Side chain edits in a minibinder against an Aurantimonadaceae methyltransferase

The target was the methylated-DNA--[protein]-cysteine S-methyltransferase from Aurantimonadaceae.

Target sequence: MVETFFLERQRTPIGQLVLLTDADDRLRVADWVDYEVRMHRRLFLQYGSVAIDARAGRSAAYCAFEAYFAGEVGALSSLPVRMNGTPFQCSVWNELLRIPVGTTITYGELARRIGRPTAFRAVGSANGLNTINIVVPCHRVVGANASLTGYGSGLSRKQWLLDHESGRPTMFG

Starting binder sequence: MITKDDLKALLGEVNAQIAEVKARGNSGQVQKDLKELHQIKFGIELAIMDAKDELVEGAYRDLRADFDEFMAKYRRRQ

All structures and outcomes below were predicted by computation, and none was checked in an experiment.

The first candidate was D50I, in helix 2 of the binder. D50 hydrogen bonded to the backbone of target Y107, G108 and A144 and lay against F120 and A144. If this edit was made, the prediction went, the binder would bind far worse than the starting design, which served as the reference. No reliable bound arrangement emerged. Isoleucine's side chain cannot hydrogen bond, so it probably left those backbone groups without a partner.

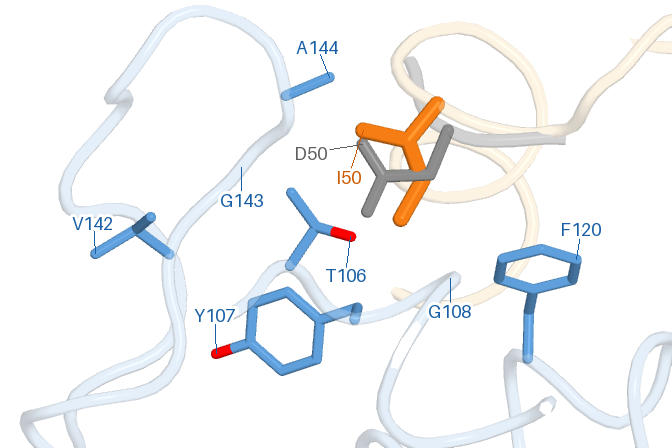
D50I overlaid on the reference pose, with the old side chain gray, the new one orange, and target residues including Y107, G108 and A144 blue. Each close-up shows one of several predicted models, with close polar atoms joined by dashes; the discussion ignores those that don't recur across predictions.

Next came L63V in helix 3, where the leucine only grazed target R121. Taken alone, this variant was expected to bind about as tightly as the reference, and it was not kept. Valine grazed R121 too, although binder I40 lost its contact with that arginine. Position 63 seemed to contribute little directly.

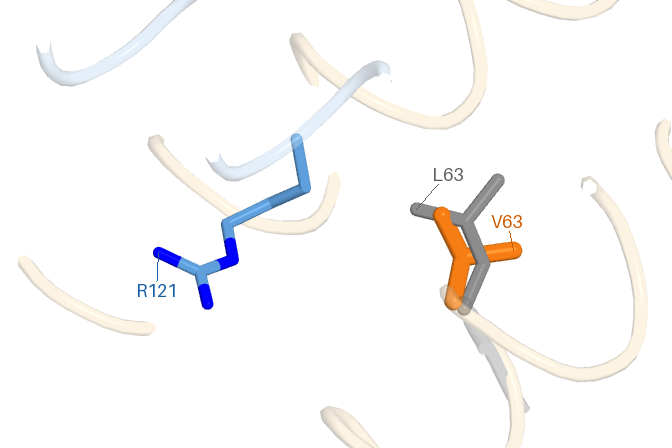
L63V beside target R121.

D66Y replaced a helix 3 aspartate that rested against target R121 and formed a salt bridge with it. The prediction for D66Y: a worse binder. Tyrosine still touched R121, but the salt bridge was gone, as were binder I40's contact with R121 and binder D62's hydrogen bond to target T118. Aromatic packing apparently could not make up for the charge pair.

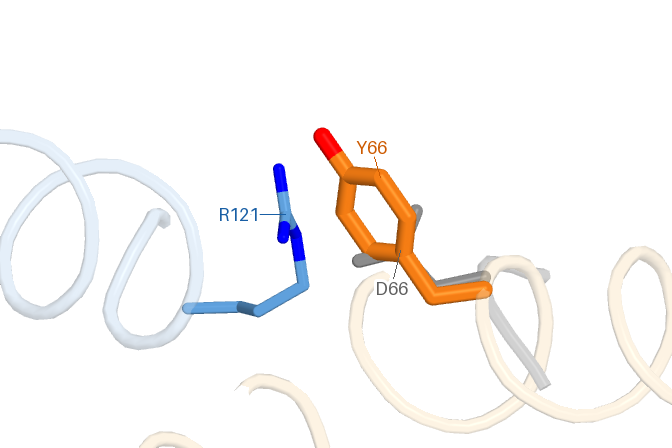
D66Y beside target R121.

A47M lengthened a helix 2 alanine that sat against target F120. With A47M in place, modelled binding was much weaker than for the reference. The binder could not be placed with confidence. Most likely the helix lay so close to the F120 ring that a methyl group fitted and methionine did not.

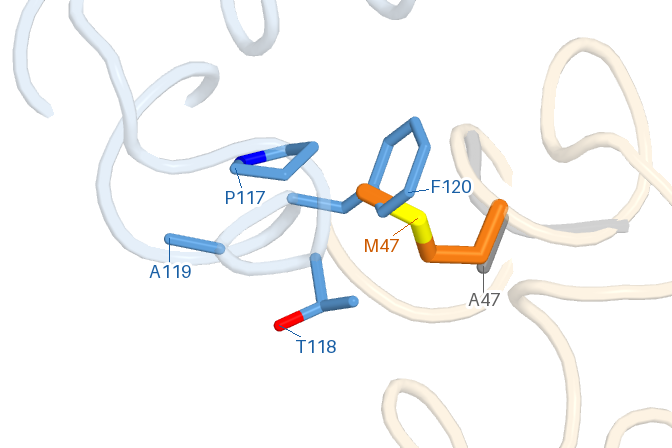
A47M overlaid on the reference pose, near target P117, T118, A119 and F120.

A51T changed another alanine touching target F120, this one in the loop after helix 2. The edit seemed to leave predicted affinity intact, and the reference stayed as it was. Threonine kept the F120 contact, while binder L55 lost touch with target P117. There appeared to be room for a modestly larger side chain, but no benefit.

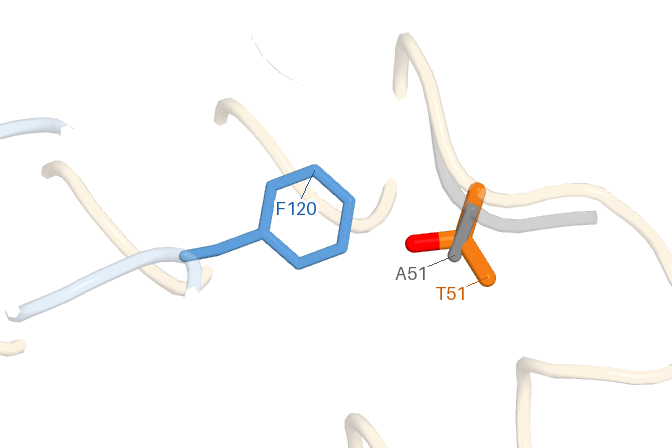
A51T beside target F120.

D50E added one methylene to the aspartate that bonded to the backbone of target Y107, G108 and A144. If this edit was made, the binder was predicted to bind better. Glutamate kept those hydrogen bonds and the packing on A144, and leaned on Y107 in place of F120. Binder M49 also gained a contact with target A144. The longer arm plausibly let the carboxylate reach the same backbone site with a better fit around it. D50E was carried forward into the new reference.

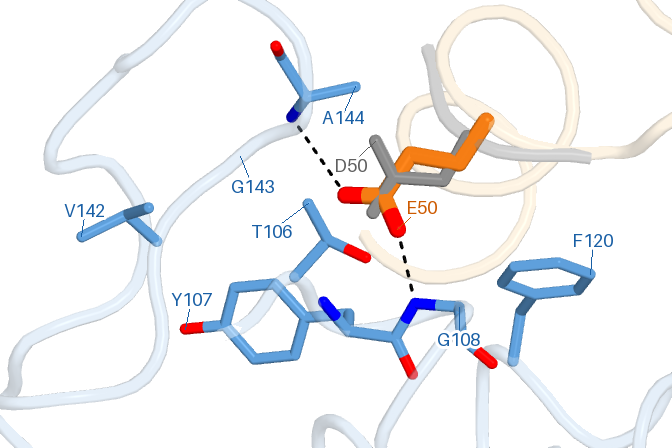
D50E among target Y107, G108, F120 and A144.

The next candidate, D62F, replaced the helix 3 aspartate that hydrogen bonded to target T118. Taken alone, the edit was expected to make binding far looser than for the reference. No trustworthy complex was found. Phenylalanine could not supply the hydrogen bond, and its ring may also have crowded the site.

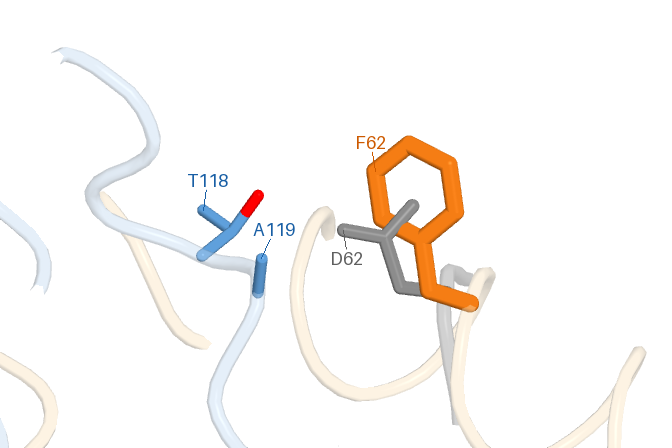
D62F near target T118 and A119.

D62L exchanged the same partner of target T118 for leucine, which is closer to aspartate in shape. The computed verdict: a much worse binder, again without a dependable pose. Since both hydrophobic replacements fared badly, losing the polar interaction was a likelier cause than ring bulk alone.

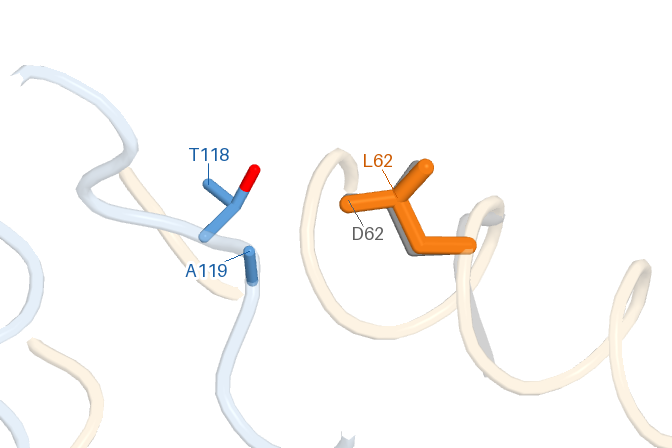
D62L near target T118 and A119.

K52P put proline into the binder's loop, at a lysine with no consistent target contact. With K52P in place, predicted binding was about the same as for the reference, and the edit was not adopted. Proline made no lasting contact either, and the loop seemed to tolerate its rigidity. Binder K35 no longer sat near the similarly charged target R41, to no evident advantage.

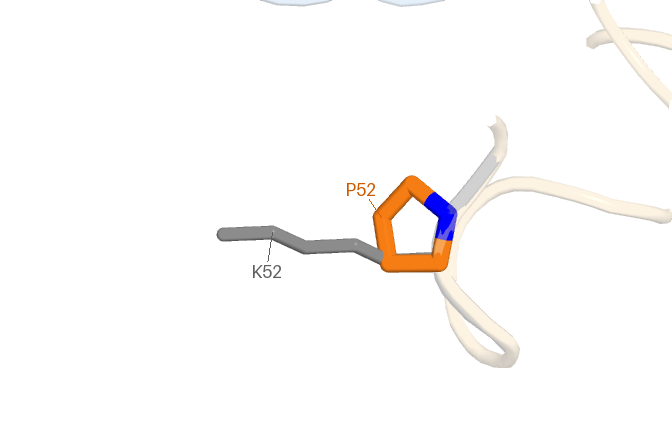
K52P, with no target residue near enough to be drawn.

F42S removed a helix 2 ring that lay across target Y107, G124, T149 and G150. This seemed to diminish modelled affinity severely, and the binder found no convincing placement. Glycines leave exposed backbone that a flat ring can cover closely, and serine was presumably too small and polar for that job.

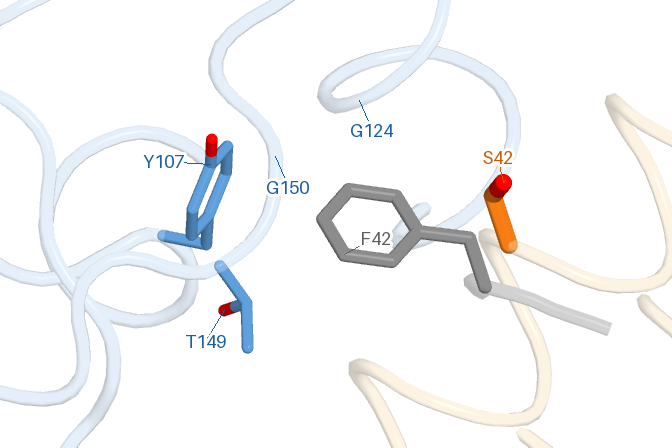
F42S with target Y107, G124, T149 and G150.

A51Y returned to the loop alanine that touched target F120. If tyrosine went in here, the binder was predicted to bind far worse. No reliable pose was available to inspect, but with threonine tolerated earlier, the simplest reading was that tyrosine exceeded the space beside F120.

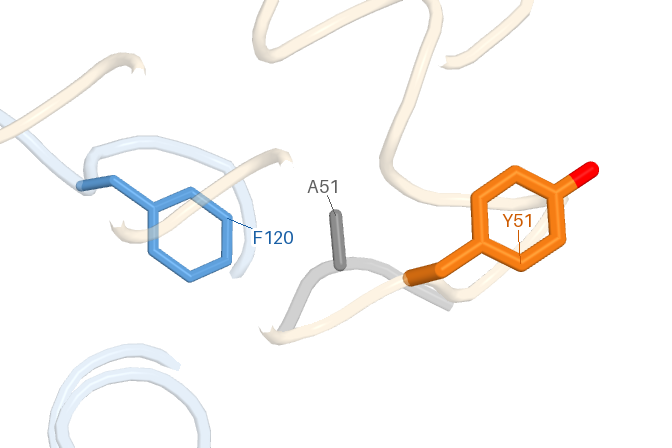
A51Y overlaid on the reference pose, beside target F120.

L55K placed a positive charge in helix 3, where leucine contacted target P117 and T118. Taken alone, this variant was expected to bind less tightly than the reference. Lysine touched the same two residues, so the contacts did not explain the loss. Its charge may have been unwelcome on a target face bearing R112 and R121.

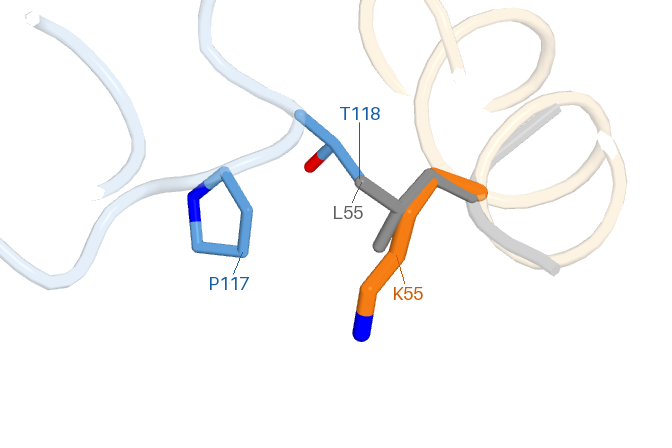
L55K beside target P117 and T118.

A51L swapped the alanine next to target F120 for a branched aliphatic side chain. The prediction for A51L: a far worse binder, with no well-defined complex. Leucine ordinarily packs well with phenylalanine, so size was the likely problem. Alanine and threonine apparently fitted where leucine and tyrosine could not.

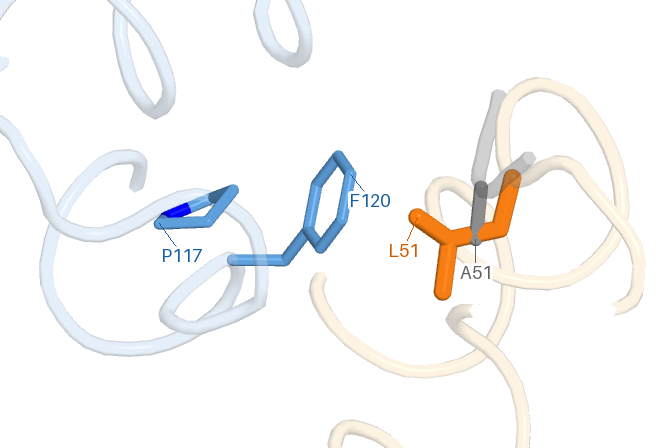
A51L near target P117 and F120.

L46V shortened a helix 2 leucine nestled against target Y107 and F120. With L46V in place, computed binding was weaker than for the reference. Valine still reached both rings, though binder M49 lost a contact with target G143. The shorter side chain probably filled the space less completely, and valine is also less suited to a helix.

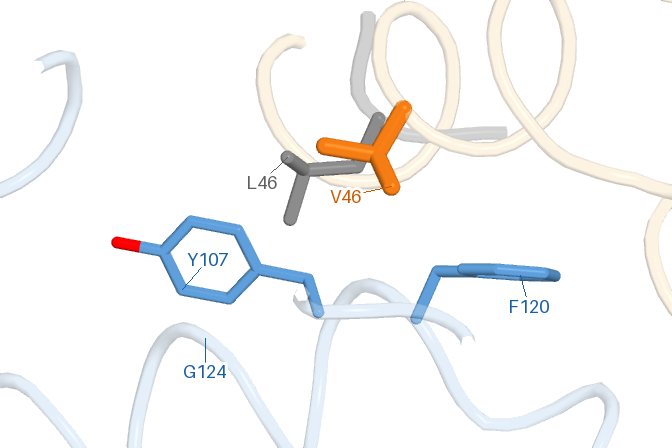
L46V with target Y107, F120 and G124.

F42R put arginine in place of the ring covering target Y107, G124, T149 and G150. The edit seemed to diminish predicted affinity. Arginine formed hydrogen bonds to Y107 and T149 but gave up the ring's packing. Its reach may explain why it cost less than serine, yet the polar bonds were apparently worth less than broad, flat contact.

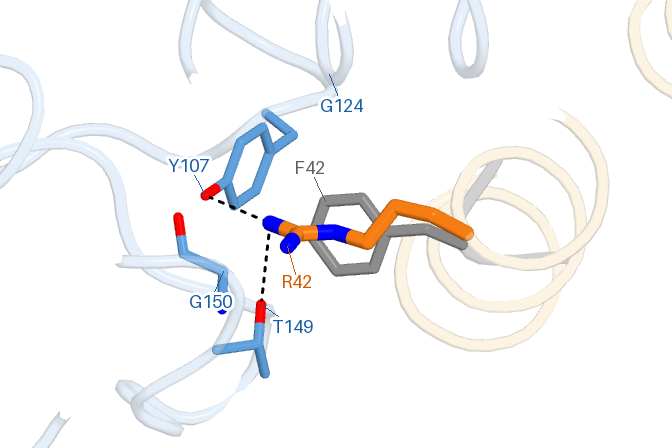
F42R with target Y107, G124, T149 and G150.

G58Q added a side chain at a helix 3 glycine that only brushed target T118. If this edit was made, the binder was expected to bind much worse. Glutamine packed against T118, while binder M49 lost its contact with target G143 and binder K35 moved away from target R41. These changes did not readily explain so large a drop, though the added bulk may have nudged the whole binder out of position.

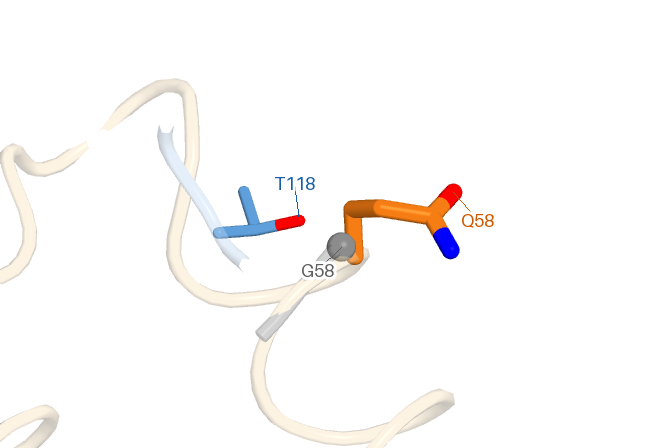
G58Q beside target T118.

E36Y changed a helix 2 glutamate that had no stable contact with the target. Taken alone, this variant was predicted to bind more tightly than the reference. Tyrosine settled against target R121. Aromatic rings pack well on arginine, and this one probably extended the interface without costing a salt bridge, as D66Y had. E36Y joined D50E in the reference.

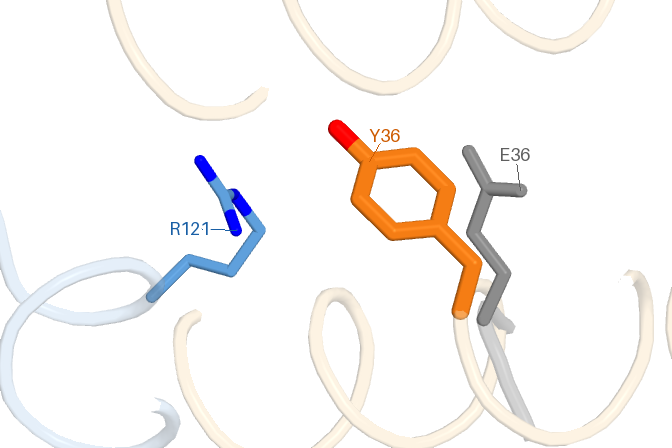
E36Y beside target R121.

L55D put a negative charge at the leucine touching target P117 and T118. The computed result: a better binder, and the edit was kept. Aspartate retained both contacts. Binder K52 now lay against target R112 despite their like charges, and binder Q39 lost a contact with target S125, so the contacts alone gave no clear explanation. Since lysine had hurt here and aspartate helped, attraction to the target's arginine-bearing face was a reasonable inference.

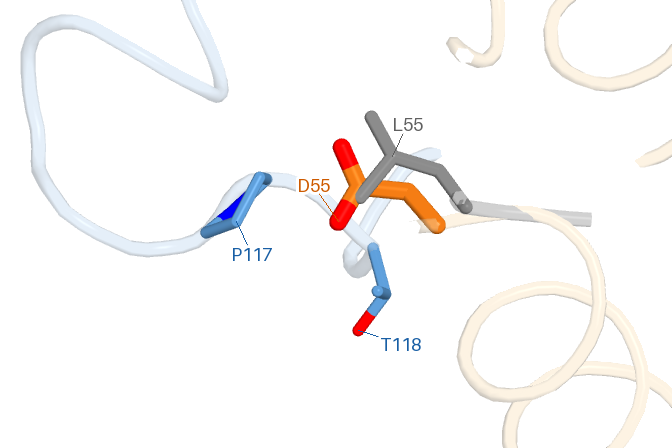
L55D beside target P117 and T118.

The best design overall combined E36Y, D50E and L55D. It had a confidently modelled interface and was predicted to bind far better than the starting design.

Final binder sequence: MITKDDLKALLGEVNAQIAEVKARGNSGQVQKDLKYLHQIKFGIELAIMEAKDEDVEGAYRDLRADFDEFMAKYRRRQ

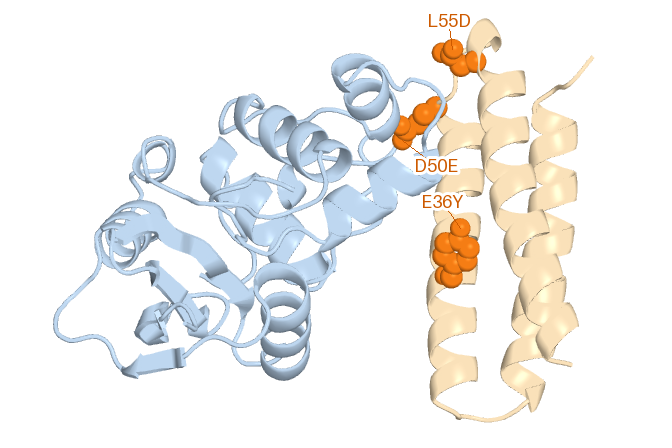
The whole final complex, with the target pale blue, the binder pale orange, and the side chains from E36Y, D50E and L55D as orange spheres.

The predictions favored a binder with a closely fitted hydrophobic center on helix 2. That meant a flat aromatic ring at position 42 over target Y107, G124, T149 and G150, and leucine in preference to valine at 46 against target Y107 and F120. Beside them, binder position 50 called for a carboxylate, preferably glutamate, to engage the backbone of target Y107, G108 and A144.

Along helix 3, they favored acidic side chains: binder D55 by target P117 and T118, binder D62 bonded to T118, and binder D66 paired with target R121. A tyrosine at binder position 36 added packing on that same arginine. Where the proteins came close, small residues were preferred, namely alanine at binder position 47, alanine or threonine at 51, and glycine at 58. The edits to avoid, by these predictions, were added bulk at those tight spots, hydrophobic replacements for the acids at 50, 62 and 66, loss of the ring at 42, and a positive charge at 55.